# Tuning a minibinder against a histidine-containing phosphotransfer protein

The target is a histidine-containing phosphotransfer protein from flowering plants (Mesangiospermae).

Target sequence: MEHSNLKRLVISMKQNLFDQGYLDEQFYELENLEDDVSPNFVEEVVNTYLKHSSRLMANIEHALEKNPGDFHKLDSYMQQFKGSSSSIGAAKLKDECLKFQEKCEQKNIEGCMRSFQKVKSEHGILKQKLEAYFQLLRQVGPSERATSSN

Starting binder: GLKAIRAAAKELAEEVRVMHKKLKREVAEGISNADSDLKTLFRIFGKMFGLIGAVDKEDEATDDPDEKKDIEEIKRELRPIVLTRIEMFGLRQ

Predicted complex (target, then binder):
Amino acid sequence: MEHSNLKRLVISMKQNLFDQGYLDEQFYELENLEDDVSPNFVEEVVNTYLKHSSRLMANIEHALEKNPGDFHKLDSYMQQFKGSSSSIGAAKLKDECLKFQEKCEQKNIEGCMRSFQKVKSEHGILKQKLEAYFQLLRQVGPSERATSSN
Amino acid sequence: GLKAIRAAAKELAEEVRVMHKKLKREVAEGISNADSDLKTLFRIFGKMFGLIGAVDKEDEATDDPDEKKDIEEIKRELRPIVLTRIEMFGLRQ
Repeated sequence: MEHSNLKRLVISMKQNLFDQGYLDEQFYELENLEDDVSPNFVEEVVNTYLKHSSRLMANIEHALEKNPGDFHKLDSYMQQFKGSSSSIGAAKLKDECLKFQEKCEQKNIEGCMRSFQKVKSEHGILKQKLEAYFQLLRQVGPSERATSSN
Repeated sequence: GLKAIRAAAKELAEEVRVMHKKLKREVAEGISNADSDLKTLFRIFGKMFGLIGAVDKEDEATDDPDEKKDIEEIKRELRPIVLTRIEMFGLRQ
């Protein structure tokens, strides 16, 4: 019975991520690659993404502080972040990256700084939600992940 | 169908291997071809997600156990490509 409640909570947490626009259908494609031999593949991909993206956040912040007019470098970092975010289906972050890139194209440094704060905030929220989701998923067990795709 | 998807997955795996090796060499030598490397990474990204989507579509369309086994083998080939691509974006830092 308690295990069944955990399964329902896991399903609900994942559904909320989609409903709130944090994830899109590409996340299901990652789940479809998981199997009994590699039962933690999605978590491994997400953890790799969070490590890489956290470094990118620091690099962008540093670039904004030291070289705010270097829009080519800012755009290059944001392209990397957008590409990585697409890898896990992070739809809301992809949208925020596009908004940042628009400010870069306009050479609007104040707009870039405001947009970066939104990117950073949404990245932190997604990170927290995904960490909580995988923590709960580990409590449910491997065979139950296969049935959580609806 | 599955034959074409398997061939494309093998081709993509080779492209990923070559690009990963190139990026490791560039890091070790302290050189950067940032614009060119990013274009290649995004092209690989597009191919990768196209293949994952095609595999998923075939998996939903078939009840044949032999085709299901072929699909699982293709998925096993694709998983390391996904991870390596993300790591390759990290090497660009």

Every structure and binding outcome here comes from computation rather than measurement.

1. When introduced into this binder, F89W is predicted to impair binding. Phe89, on the binder's third helix, rests against the target's His52, Gln80 and Gly83. With tryptophan there, the binder cannot be placed reliably, so it is only an inference that the larger ring crowds this patch. The starting design stays as the baseline.

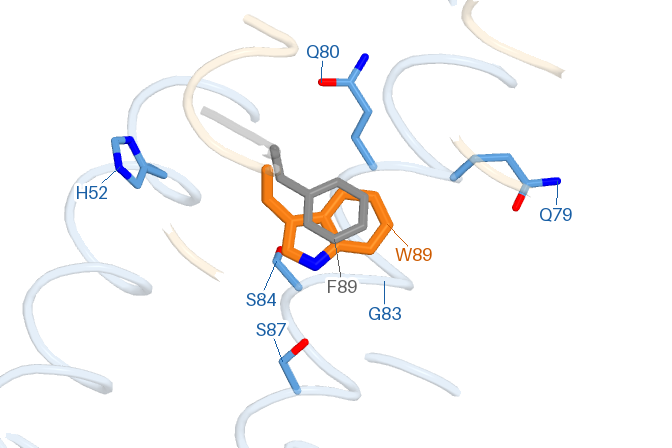
F89W near target His52, Gln80 and Gly83, with the old side chain gray, the new one orange and target residues blue. Throughout, dashed lines are the polar contacts of just the one model drawn; a bond that most other predictions lack is treated as absent in the text.

2. Status of K75V: predicted affinity diminished versus the baseline. Lys75, also on helix 3, lies against the target's Leu33 and hydrogen bonds to the backbone of its Asn32. The variant yields no trustworthy complex, but short, branched valine may lack the reach for Leu33, and it generally suits helices less well.

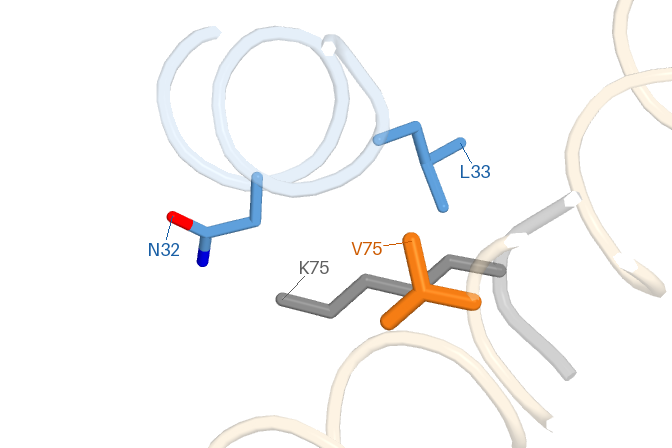
K75V beside target Asn32 and Leu33.

3. Following E87L, the complex shows impaired binding in the prediction. Glu87 on helix 3 only grazes the target's Thr48, and the leucine variant's position on the target is uncertain. The contacts don't explain this loss.

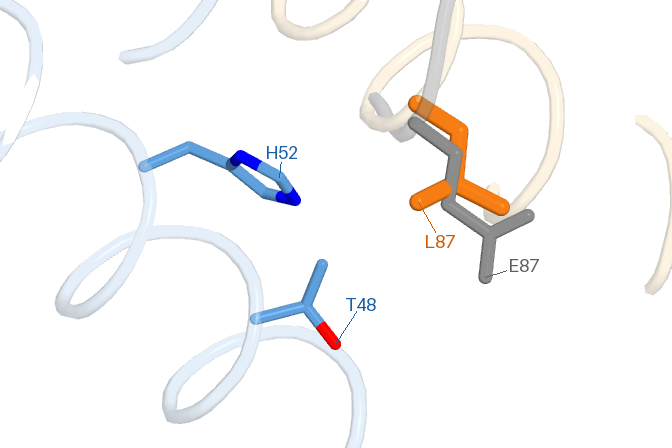
E87L with target Thr48 and His52.

4. Versus the baseline, R92V is predicted to bind far better. Both side chains, in the binder's tail, lean on the target's Gln80. Elsewhere, binder Leu83 picks up target Thr48, while binder Phe89 and Gln93 let go of target Gln80 and Leu56, respectively. A compact, uncharged residue may settle here more easily than a long, flexible arginine, though the contacts hardly account for so large a gain. R92V joins the baseline.

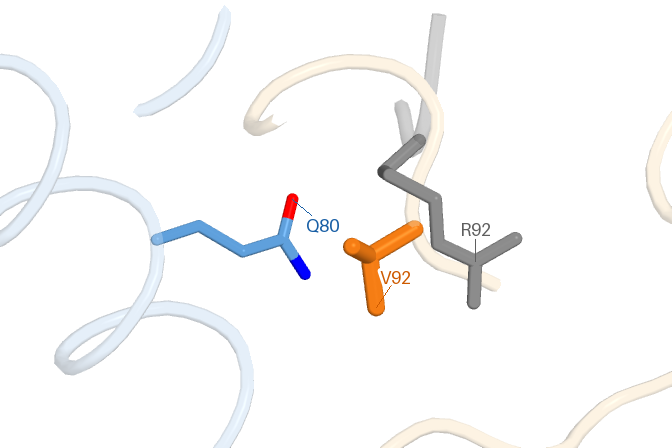
R92V next to target Gln80.

5. Binding-wise, the E72K+R79V+R85D variant is predicted to be severely impaired. All three swaps sit on helix 3. Lys72 removes a like-charge pairing with target Asp35, and Asp85 keeps a hydrogen bond to target Ser87 but loses one to the Gly83 backbone. Val79 holds on to target Phe41 while giving up arginine's salt bridge to Asp35 and its contacts with Leu33 and Ser38. Binder Val82 and Leu83 also lose some packing. The losses may add up, but no single swap can be blamed, and none is kept.

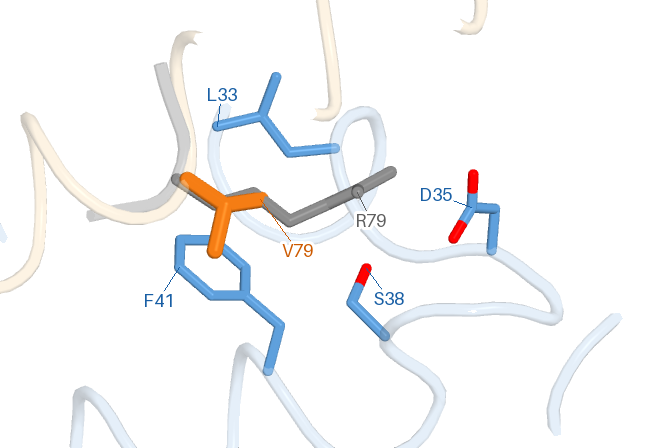
R79V among target Leu33, Asp35, Ser38 and Phe41.

6. When introduced together, F45Q+D56R+G90S improve predicted binding. On helix 2, Arg56 trades aspartate's hydrogen bond to target Asn32 for a salt bridge with Glu29, while staying against Asn32. Gln45 skims the target's Gly83, Ser86 and Ser87, where the baseline's Phe45 has no lasting contact. On helix 3, Ser90 supplies a hydroxyl that glycine lacks and gains a hydrogen bond to target His52. Better polar pairing plausibly helps, although the credit cannot be divided. All three enter the baseline.

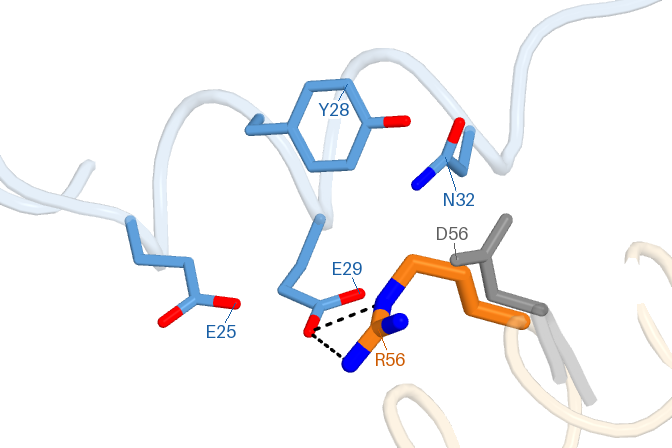
D56R with target Glu25, Tyr28, Glu29 and Asn32.

7. Status of R85L: predicted affinity improved over the baseline. Leucine gives up arginine's hydrogen bond to target Ser87 and only brushes that residue. The gains appear around it: binder Gln45 hydrogen bonds to the target's Gly83 backbone, and binder Val82 and Ile86 reach target Leu30 and Tyr49, respectively. A smaller, neutral, helix-friendly side chain may let its neighbors seat more closely. The swap is carried forward.

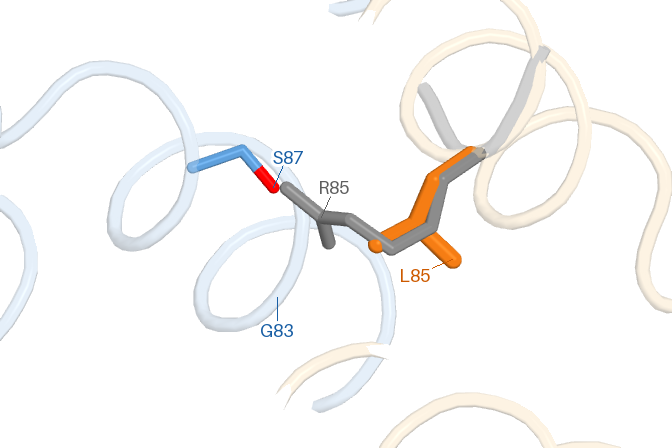
R85L near target Gly83 and Ser87.

8. Following E72Q, the complex shows essentially unchanged predicted binding. Binder Glu72 sits near another negative charge, the target's Asp35, and neutral glutamine makes just a glancing contact there. Removing the repulsion sounds useful, but water may already screen it. The baseline keeps Glu72.

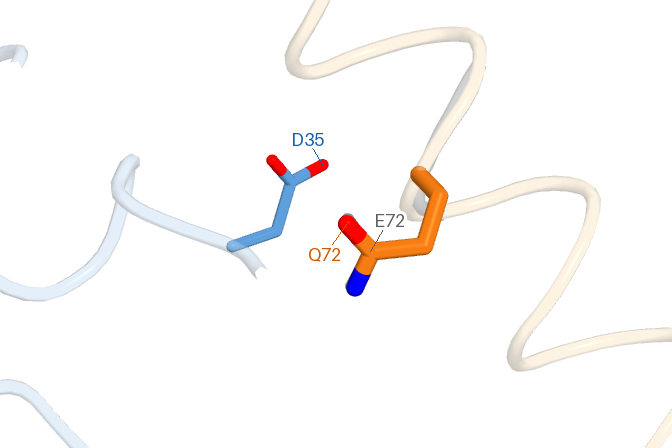
E72Q beside target Asp35.

9. Versus the baseline, K75Y is expected to bind about equally well. Tyrosine stays against target Leu33 but drops lysine's hydrogen bond to the Asn32 backbone, and binder Leu78 slips off Leu33. Set beside valine in step 2, this suggests that reach matters more than that bond. Lys75 stays.

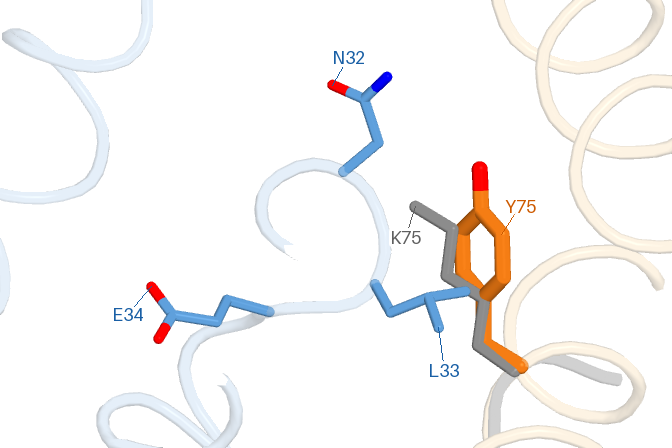
K75Y with target Asn32, Leu33 and Glu34.

10. Binding-wise, the I52H+V82Y+F89N variant is computed to be impaired. His52 on the binder's helix 2 keeps isoleucine's contacts with target Glu29 and Leu33 and adds a hydrogen bond to Asn32. Tyr82 on helix 3 bonds to target Gln26 and reaches Leu33, but loses Val45. Asn89 gives up the phenyl ring's fit against target Gly83 and Ser84, and binder Phe42 loses target Gln79 and Gly83. The new hydrogen bonds apparently cannot repay the lost packing, and the set is dropped.

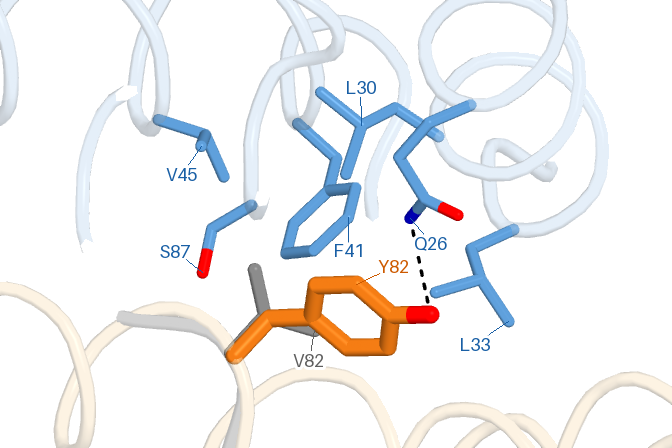
V82Y among target Gln26, Leu30, Leu33, Phe41 and Val45.

11. When introduced into this binder, R79E has little effect on predicted binding. Glutamate keeps the contacts with target Ser38 and Phe41, loses Leu33, and faces Asp35 with a like charge in place of a salt bridge. However, binder Arg76 now forms its own bridge to that aspartate, which may cushion the charge reversal. The baseline retains Arg79.

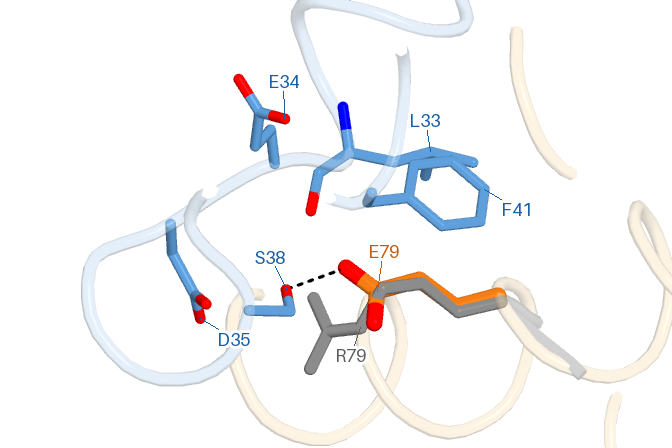
R79E near target Leu33, Asp35, Ser38 and Phe41.

12. Status of I86Y: modelled affinity diminished versus the baseline. Ile86 on helix 3 nestles against the target's Thr48, Tyr49 and Ser87. Tyrosine keeps these, adds Val45 and Ser84, and hydrogen bonds to the target backbone at Ser84 and Ile88. Yet binder Phe89 loses target Ser84, and binder Ser90 loses its bond to target His52. The big ring seems to win contacts at its neighbors' expense, and Ile86 stays.

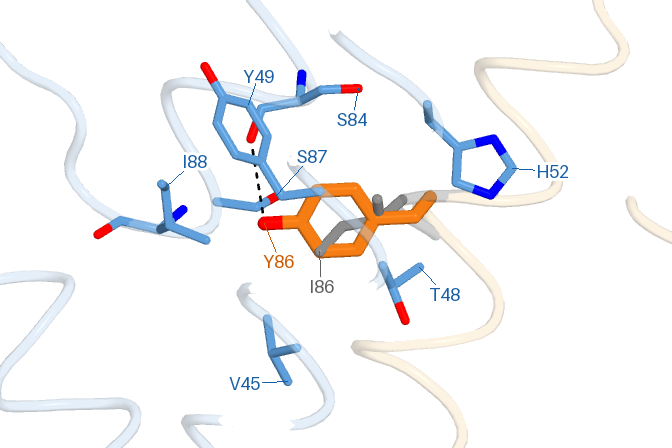
I86Y with target Val45, Thr48, Tyr49, Ser84, Ser87 and Ile88.

13. Following K47R+G53R+D59E, the complex shows much the same computed binding. These swaps lie along helix 2. Position 47 has no stable target contact either way, Arg53 leans on target Glu29 where glycine merely skims it, and Glu59 just reaches target Asn32. The additions are probably too peripheral to matter and are not kept.

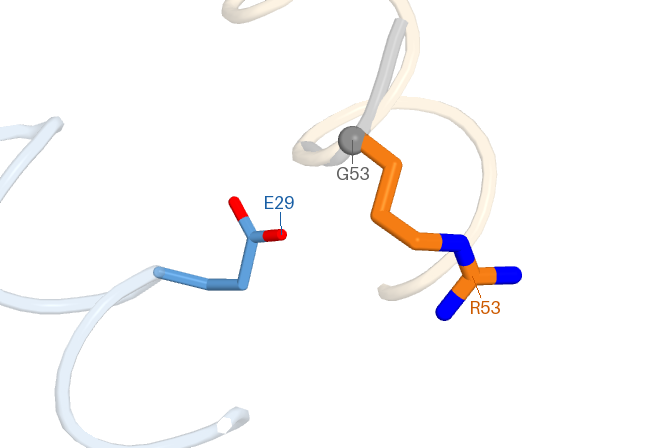
G53R next to target Glu29.

14. Versus the baseline, K75H is predicted to bind about as well. Like tyrosine, histidine stays on target Leu33 without the bond to the Asn32 backbone. This supports the idea that binder position 75 needs enough size to cover Leu33, with charge optional. The baseline is unchanged.

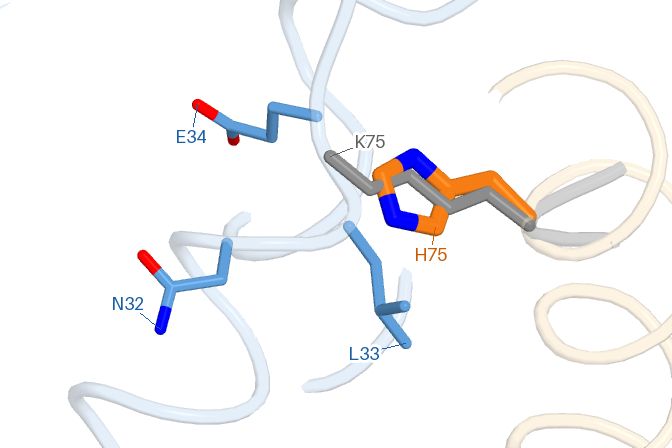
K75H beside target Asn32, Leu33 and Glu34.

15. Binding-wise, the S32G+G53Y+E72R variant is essentially unchanged in the prediction. Binder position 32 is in a loop and has no regular target partner before or after. Tyr53, for all its bulk, only grazes target Glu29, as glycine does. Arg72 ends the like-charge pairing with target Asp35 but forms no salt bridge. Little is gained at the interface, and the baseline stands.

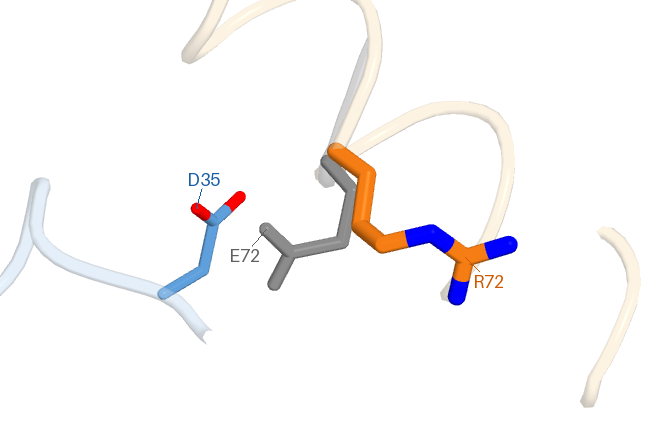
E72R near target Asp35.

16. When introduced into this binder, P65E has no appreciable effect on modelled binding. Position 65 lies near the start of helix 3, where proline is generally tolerated, and neither residue engages the target. Pro65 stays.

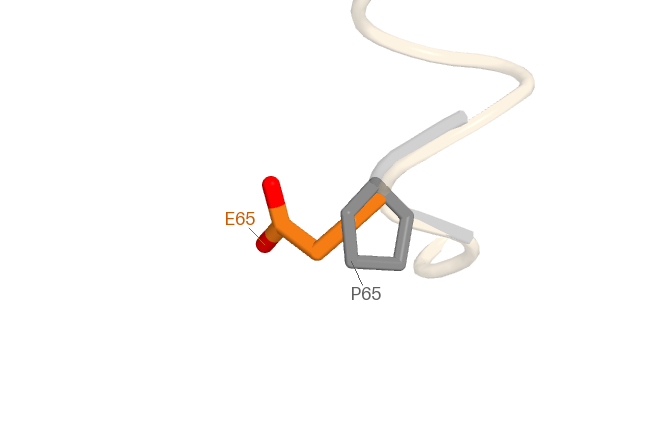
P65E, with no target residue close enough to draw.

17. Status of G53Y+D70M+E72K: predicted affinity retained from the baseline. Tyr53 again brushes target Glu29, and position 70 on helix 3 finds no consistent partner as aspartate or methionine. Lys72 replaces the repulsion at target Asp35 with a salt bridge to Asp36. Such a pair may gain little over contact with water, and the swaps are left out.

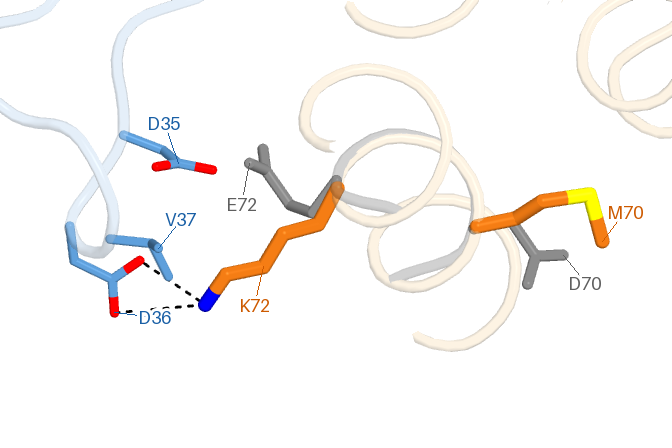
E72K and D70M with target Asp35, Asp36 and Val37.

18. Following E72R alone, the complex shows about the same predicted binding. Arginine removes the negative charge near target Asp35 but makes no lasting contact. Acidic, neutral and basic residues all fare alike at binder position 72, which suggests it contributes little. The baseline holds.

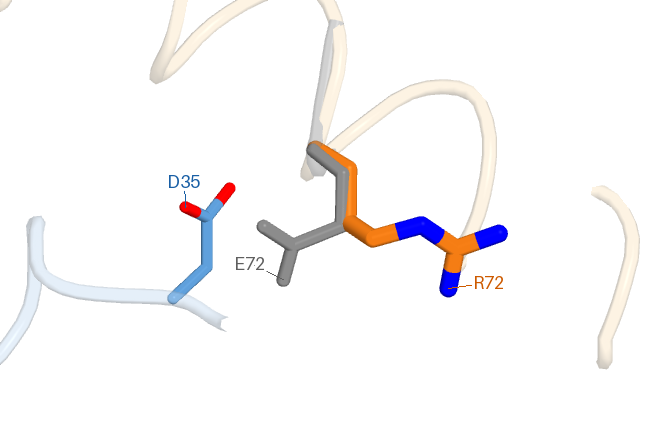
E72R beside target Asp35.

The best design overall is the baseline from step 7, carrying F45Q+D56R+R85L+G90S+R92V. It is predicted to bind far better than the start, with a confidently modelled interface.

Final binder: GLKAIRAAAKELAEEVRVMHKKLKREVAEGISNADSDLKTLFRIQGKMFGLIGAVRKEDEATDDPDEKKDIEEIKRELRPIVLTLIEMFSLVQ

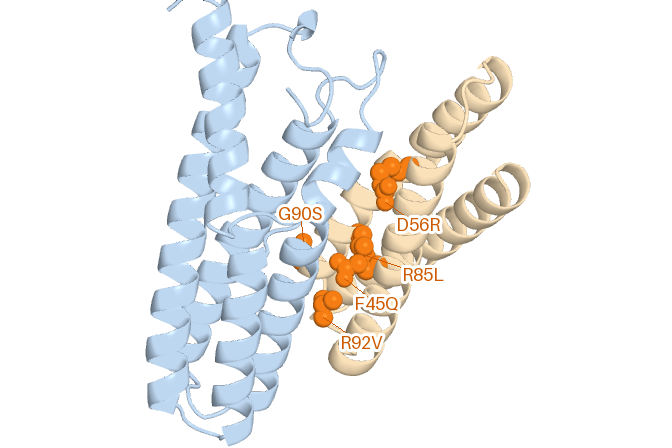
The whole final complex, with the target pale blue, the binder pale orange and side chains that differ from the start as orange spheres.

So what does this target want? The predictions favor a nonpolar core of moderate-sized side chains. Binder Ile52 and Leu78 cover target Leu33, while binder Val82, Leu83 and Ile86 span the target's Leu30, Phe41, Val45 and Tyr49. Binder Phe42, Phe49 and Phe89 lay their rings over the target's glycine- and serine-rich stretch from Gly83 to Ser87.

Around that core, the clearest single preferences are for uncharged, nonpolar residues in place of arginine: valine at binder position 92 and leucine at 85. Binder Gln45, Arg56 and Ser90 are favored as a group, pairing with target Gly83, Glu29 and His52, respectively. Position 75 appears to need a side chain long enough to reach target Leu33.

The predictions argue against larger rings at binder positions 86 and 89, valine at 75 and leucine at 87, as well as the combinations E72K+R79V+R85D and I52H+V82Y+F89N. Adjusting the charge at 72 buys little, and extra hydrogen bonds bring no predicted reward in variants that disturb the packing at 89.